Side-chain changes in a minibinder against a DUF3455 protein

The target is a DUF3455 domain-containing protein from Pseudomonadota, possibly a single domain of it. Its binding site is built from strands and neighbouring loops.

Target sequence: MNIRILSGAALVAVLSGCATATASFPPVSVPDALQAPAGHKLSLEVNGTGVQIYVCSPAKANPAQTEWAFKAPEATLTDAAGVVVGKHYAGPTWEGKDGSKVVGEVKAKHDDPAGKAIPWLLLSAKSASGDGVFSRVTFIQRLATEAGNAPADGCTAADLGKEARVPYKALYRFYVAS

Starting minibinder, 76 residues: QQQLQQQYQKIVDGGGAAKQLKKLRKMEPNVKTMDMMLQFIKVLEQKKKKTGLTDEQKQVLKEALELYNKNRREPK

Predicted complex (target, then binder):
């Protein structure tokens, strides 16, 4: 007496496609005023993480008063995988670990769309040097900014010459001639 | 900064404030030279509060404030 039990095991191979996740930056809607000119192409994207440095200074509108005046950035540049690729400091200057540098000059600004961070920028390269990732940069964008504005309370005469180091983040895009 | 403030204090107390402003006016504006201007202004503001300024020193302070704000960076 042979009992035949036909168990149809449908092997459902759920190939959860492990798409090899290449590290990438999120898409960003760039205002028209901040677009790089025609004839230039995206060469590099990095995260900037660090501080905007302010110094308590005589107020521009009334030197008898004080205000936080922007002094310089101080930031680490990382790729999409979080690997350090350079630094950012006064000039404004971006310097690669390869020793290449670019110095920017602001050409356009756009208020942060969320209204809470430092403005988004288009810069032209004022100078570029070395042999590396920054040596042929022509335009720079600062996008998707987070924080970095001067302390809202201001500063007093007792604070004159003191620094405030305000955390910020930004996406930086670098362009080269096509 | 504190070493530079001590240096500027000696210059101002010695009647050299106008000469020091002339030197600062000749410098190329950058982060370092702007800090030097600010430290000079701070010394004059402290003297103003503690002992007062001579008429020459009042004029030097006015001109130093104008120079600092003229050369101040705009973008953040």
């Amino acid at each position: 007496m042979n009992i035949r039990i036909l168990s149809g095991a449908a092997l459902v191979a759920v190939l959860s496609g492990c798409a090899t996740a290449t590290a990438s930056f999120p898409p960003v809607s760039v205002p028209d005023a901040l677009q790089a000119p025609a004839g230039h192409k995206l060469s590099l994207e990095v995260n900037g993480t660090g501080v905007q440095i302010y110094v308590c200074s005589p107020a521009k509108a009334n030197p008898a008063q004080t205000e936080w005046a922007f002094k310089a950035p101080e930031a680490t540049l990382t790729d999409a995988a979080g690997v350090v690729v350079g630094k950012h400091y006064a000039g404004p200057t971006w310097e690669g670990k390869d020793g290449s540098k670019v110095v920017g000059e602001v050409k356009a600004k756009h208020d942060d769309p969320a209204g809470k961070a430092i403005p988004w920028l288009l810069l032209s390269a004022k100078s570029a040097s070395g042999d590396g990732v920054f040596s042929r940069v022509t335009f720079i964008q600062r996008l998707a900014t987070e924080a970095g504005n001067a302390p809202a309370d201001g500063c007093t005469a007792a604070d004159l010459g003191k620094e405030a180091r305000v955390p910020y983040k930004a996406l930086y895009r670098f362009y080269v001639a096509s | 900064q504190q070493q530079l403030q001590q240096q500027y204090q000696k210059i101002v107390d010695g009647g050299g404030a106008a000469k020091q402003l002339k030197k600062l006016r000749k410098m190329e504006p950058n982060v370092k030279t702007m800090d030097m201007m600010l430290q000079f202004i701070k010394v004059l503001e402290q003297k103003k509060k503690k002992t007062g300024l001579t008429d020459e020193q009042k004029q030097v302070l006015k001109e130093a404030l104008e120079l600092y704000n003229k050369n101040r960076r705009e973008p953040k």

All structures and binding effects here come from computer modelling, not measurement. Initially, the binder's third helix lies against target Val55, Lys71, Leu160 and Gly161, its fourth helix meets target Ser57, Pro58, Lys60 and Pro63, and its tail reaches target Arg142. Each trial makes one change to the template, the best design so far, and is compared with it.

With arginine in place of Asn69, predicted binding is far worse. This fourth-helix asparagine rests against target Lys60, whereas the variant cannot be placed reliably. Repulsion between the two positive charges is a plausible cause.

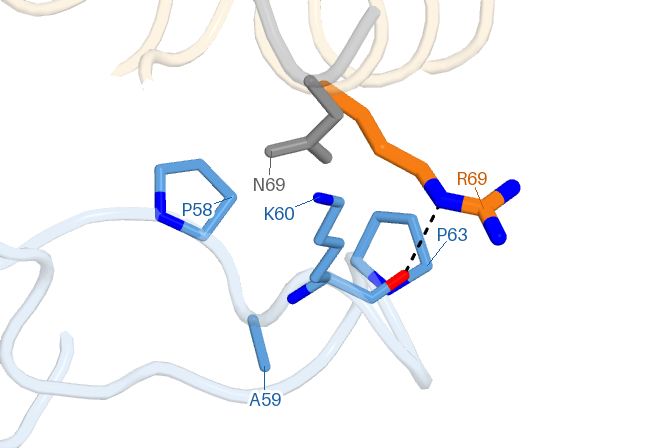
Arginine (new, orange) in place of Asn69 (old, gray), with target Pro58, Lys60 and Pro63 (blue). These views use one predicted model apiece and draw its polar contacts as dashes; the text goes by what most predictions agree on, which may be fewer bonds.

For threonine in place of Leu38, the computed verdict is strongly unfavorable. Leucine reaches from the third helix to target Val55 and Gly161. Shorter and more polar, threonine probably covers this patch poorly, and no dependable pose emerges.

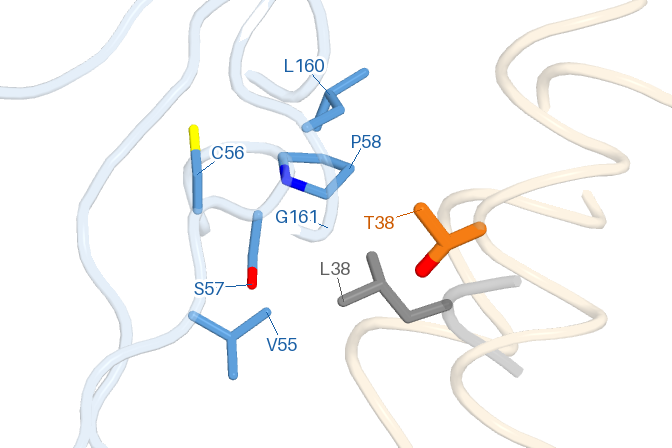
Threonine in place of Leu38, with target Val55, Ser57 and Gly161.

With phenylalanine in place of Lys76, predicted affinity goes up sharply. The terminal lysine touches target Ile118 and hydrogen-bonds through its backbone to target Arg142. Phenylalanine instead settles against target Phe70, Pro73 and Pro92, a cluster of rings suited to an aromatic partner, and its backbone bonds to target Gln52.

Binder Arg73 also gains a hydrogen bond to the backbone of target Gly91, and the backbone of binder Pro75 gains one to target Lys109, while binder Glu74 loses its salt bridge to target Lys60. The benefit may therefore involve the whole tail. This variant becomes the template.

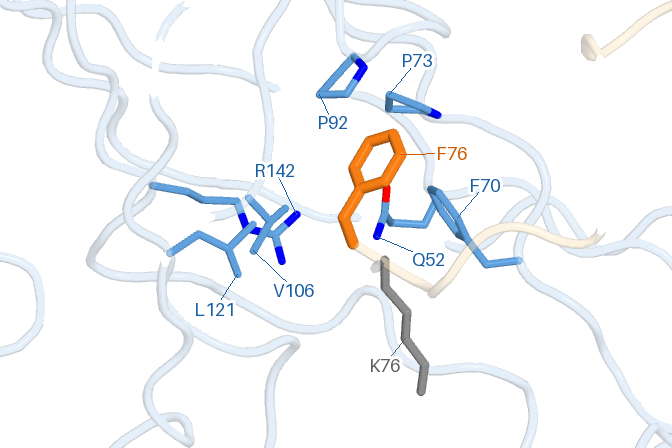
Phenylalanine in place of Lys76, with target Gln52, Phe70, Pro73 and Pro92.

With lysine in place of Leu38, modelled binding is much worse. Leucine's packing against target Val55 and Gly161 gives way to an uncertain pose, suggesting that this largely nonpolar spot accommodates a charge poorly.

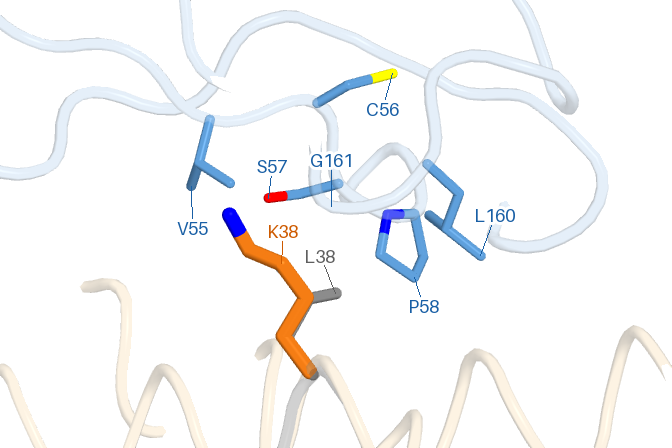
Lysine in place of Leu38, overlaid on the template's pose, with target Val55 and Gly161.

For methionine in place of Pro75, the predicted verdict is strongly unfavorable. Proline lies against target Phe70 while its backbone bonds to target Lys109, and the variant finds no convincing position. Proline's ring may hold the tail in a shape that flexible methionine cannot maintain.

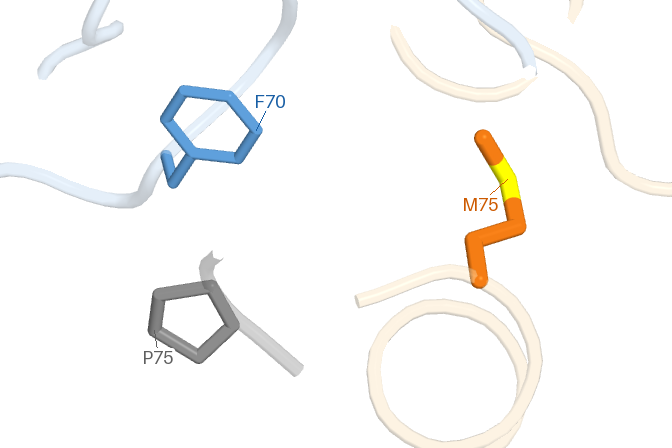
Methionine in place of Pro75, overlaid on the template's pose, with target Phe70.

With asparagine in place of Asp35, computed affinity drops steeply. This third-helix aspartate only grazes target Lys71, and asparagine makes no lasting contact. Binder Ile41 gains target Pro58, but binder Val31, Leu38 and Asn69 lose target Lys71, Val55 and Lys60, respectively. Charge attraction may help position the helix, although the slight direct contact hardly explains so large a loss.

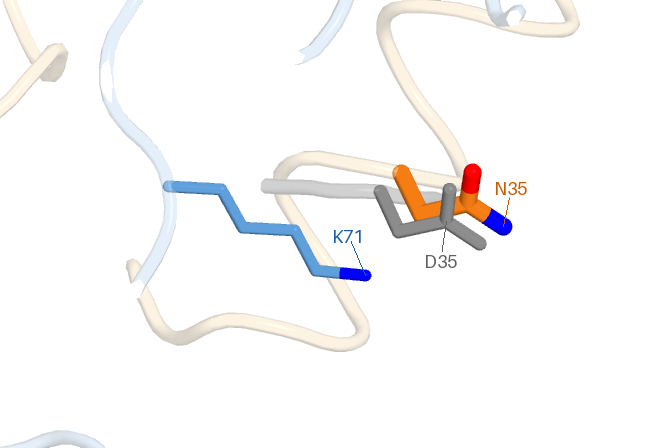
Asparagine in place of Asp35, with target Lys71.

With serine in place of Phe76, predicted binding is worse. Serine keeps target Pro92 but loses Phe70 and Pro73, and its backbone bond moves from target Gln52 to Arg142. The ring's broader packing appears to matter in this template.

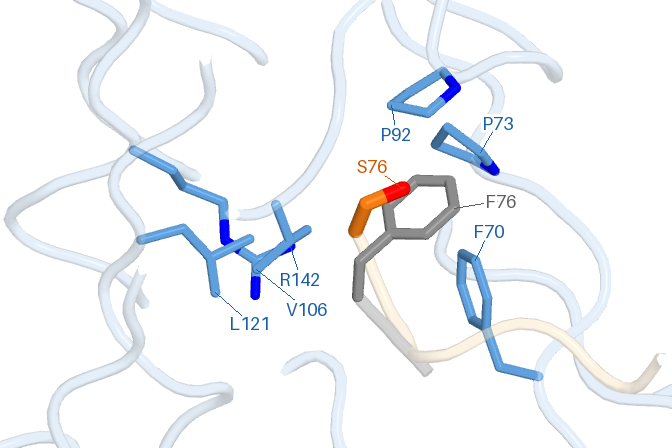
Serine in place of Phe76, with target Phe70, Pro73, Pro92 and Arg142.

For phenylalanine in place of Asn69, the modelled verdict is unfavorable. The ring keeps target Lys60 and adds Pro58, Ala59 and Pro63, and binder Leu38 gains target Ser57. However, binder Glu45 leaves target Leu160 and binder Tyr68 leaves target Pro58. Bulk here may win local contacts by displacing others.

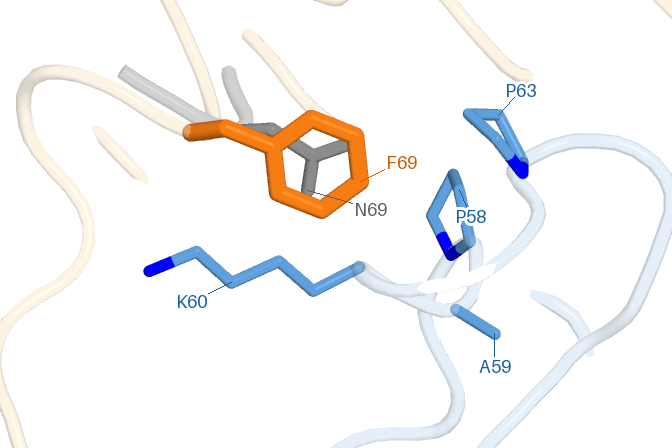
Phenylalanine in place of Asn69, with target Pro58, Ala59, Lys60 and Pro63.

With alanine in place of Tyr68, expected affinity goes down sharply. From the fourth helix, tyrosine hydrogen-bonds to target Ser57 and leans on both it and target Pro58. Alanine seems too short for either job. Binder Leu38 gains target Ser57 and binder Lys42 bonds to the backbone of target Ala158, but binder Glu45 and Arg73 lose target Leu160 and Gly91, respectively.

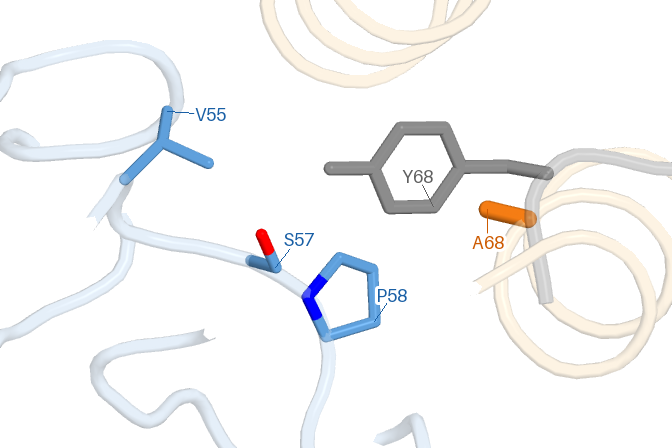
Alanine in place of Tyr68, with target Val55, Ser57 and Pro58.

With isoleucine in place of Lys42, computed binding is better. This third-helix lysine touches target Leu160 and hydrogen-bonds to its backbone, whereas isoleucine keeps only the packing. Binder Leu38, Glu45 and Tyr68 also lose target Gly161, Leu160 and Pro58, respectively. A better nonpolar match to the target's leucine may outweigh these losses. The template now carries Ile42 alongside Phe76.

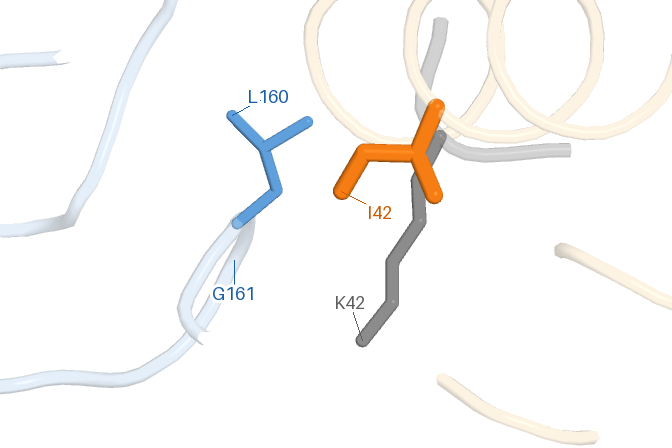
Isoleucine in place of Lys42, with target Leu160 and Gly161.

For serine in place of Asn30, the predicted verdict is neutral. Neither residue engages the target consistently from this binder loop, which may explain the indifference. The template keeps asparagine.

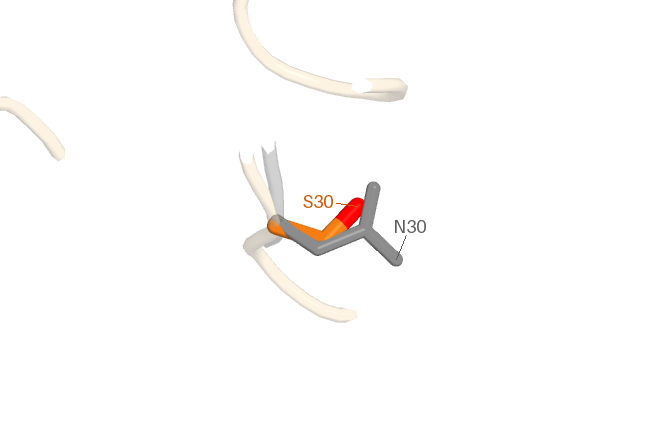
Serine in place of Asn30, with no target residue near enough to draw.

With valine in place of Arg72, modelled affinity goes down. In the tail, arginine forms a salt bridge with target Glu67 and a hydrogen bond to the backbone of target Pro58. Valine can make neither, and its contact with target Ala69 apparently does not compensate.

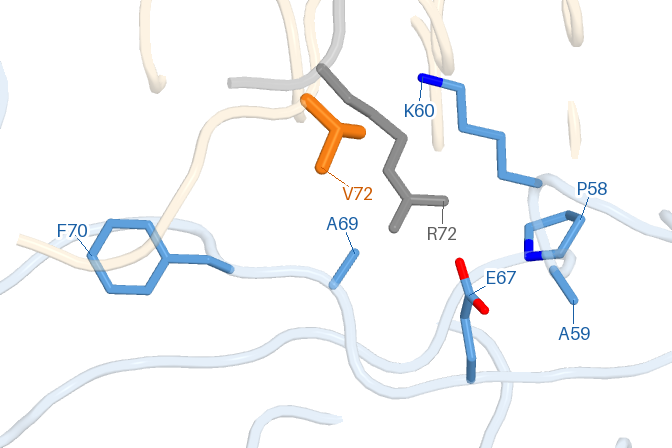
Valine in place of Arg72, with target Pro58, Glu67 and Ala69.

With serine in place of Phe76, now on the template carrying Ile42, predicted binding is essentially unaffected. Packing against target Phe70, Pro73 and Pro92 disappears, as do backbone bonds to target Gln52 and Arg142. Serine merely brushes target Leu121, while binder Val31 gains target Ala90. These contacts do not explain why a previously costly change is now tolerated. Phe76 stays.

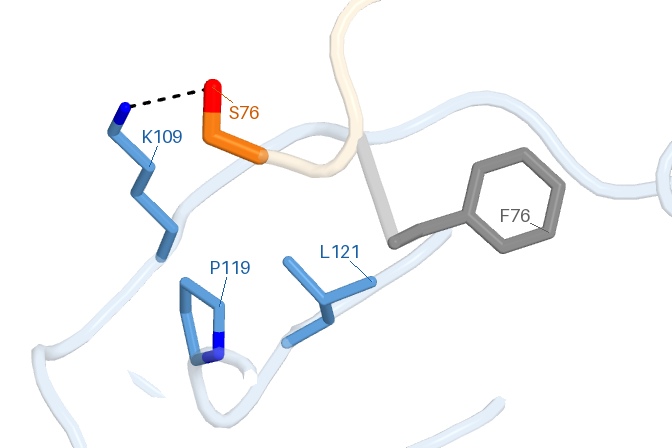
Serine in place of Phe76, with the template overlaid on the new pose beside target Lys109, Pro119 and Leu121.

For isoleucine in place of Arg72, the computed verdict is unfavorable. Like valine, it meets target Ala69 and gives up the bonds to target Glu67 and Pro58. Both results suggest that this position depends on arginine's long reach and charged tip.

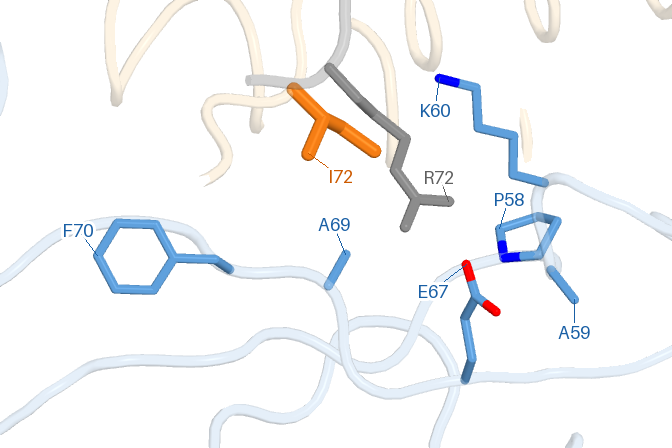
Isoleucine in place of Arg72, with target Pro58, Glu67 and Ala69.

With leucine in place of Glu45, predicted affinity goes up. This third-helix glutamate has no persistent contact in the template, and leucine only lightly touches target Pro58 and Leu160. So little packing leaves the cause uncertain, though removing a charge beside nonpolar residues may help. Leu45 joins the template.

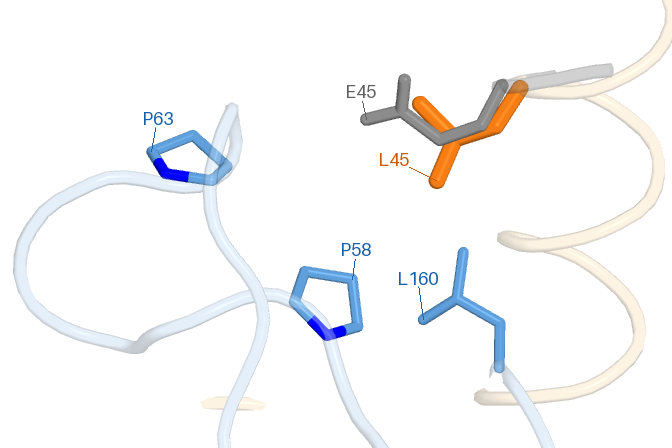
Leucine in place of Glu45, with target Pro58, Pro63 and Leu160.

With glutamine in place of Phe76, modelled binding is about the same. Glutamine keeps target Pro92, trades target Phe70 and Pro73 for Val106, and bonds through its backbone to target His88 and Arg142 instead of Gln52. Binder Arg72 also gains target Ala69. The tail seems to have an alternative, comparable arrangement, and the template retains Phe76.

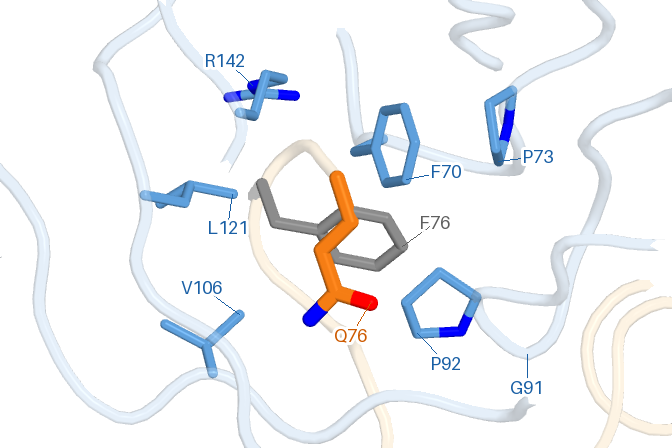
Glutamine in place of Phe76, with target Pro92, Val106 and Arg142.

For phenylalanine in place of Leu38, the predicted verdict is strongly unfavorable. The ring preserves leucine's contacts with target Val55 and Ser57 and adds Gly161, while binder Val31 moves from target Lys71 to Ala90. The contacts alone do not account for the penalty, but the larger side chain may push the helix out of position.

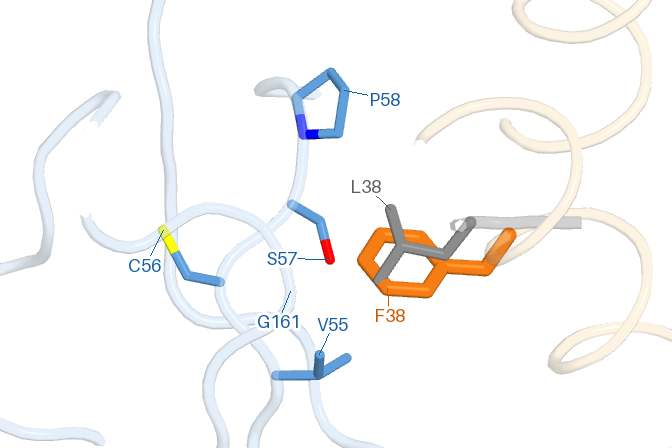
Phenylalanine in place of Leu38, with target Val55, Ser57 and Gly161.

With glutamine in place of Ile42, computed affinity goes down. Glutamine still touches target Leu160 and restores the hydrogen bond to its backbone. Binder Leu38 loses target Ser57, and binder Arg72 gains target Ala69. As with lysine, the bond appears less valuable here than a nonpolar side chain.

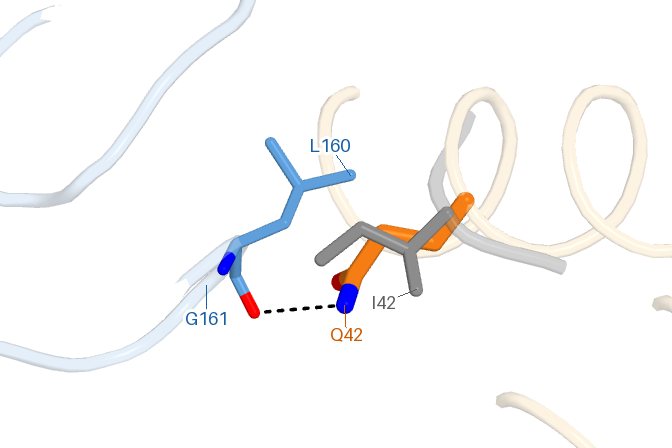
Glutamine in place of Ile42, with target Leu160 and Gly161.

The best design carries isoleucine in place of Lys42, leucine in place of Glu45 and phenylalanine in place of Lys76. It is predicted to bind far better than the starting design, and its interface is modelled with confidence.

Final sequence: QQQLQQQYQKIVDGGGAAKQLKKLRKMEPNVKTMDMMLQFIIVLLQKKKKTGLTDEQKQVLKEALELYNKNRREPF

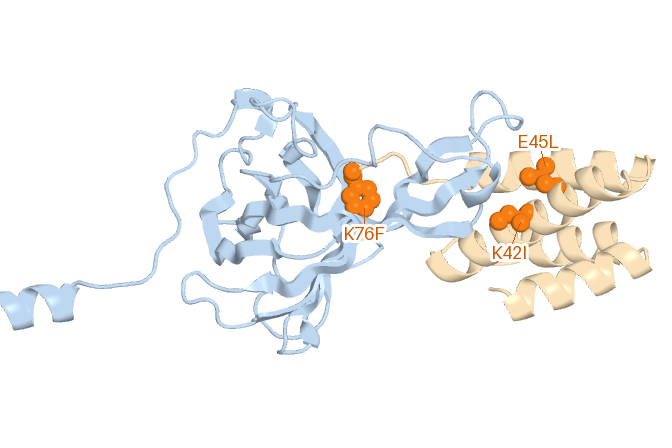
The final complex, with the target pale blue, the binder pale orange and the side chains that differ from the start as orange spheres.

Against this target, the predictions favor a nonpolar face on the binder's third helix: Leu38 against target Val55 and Ser57, Ile42 against target Leu160, and Leu45 near target Pro58. They also favor specific polar partners, with binder Tyr68 bonding to target Ser57, binder Arg72 pairing with target Glu67, binder Asp35 near target Lys71, and a compact Asn69 beside target Lys60. In the tail, they favor Pro75 against target Phe70 and an uncharged last residue. Phenylalanine serves well there, although serine and glutamine roughly match it in later templates.

The binder changes to avoid, by these predictions, are polar or aromatic residues at position 38, polar ones at 42, bulk or positive charge at 69, and loss of the charge at 35 or 72 or of the ring at 68 or 75. Matching each side chain's size and chemistry to its patch appears to matter more than adding contacts.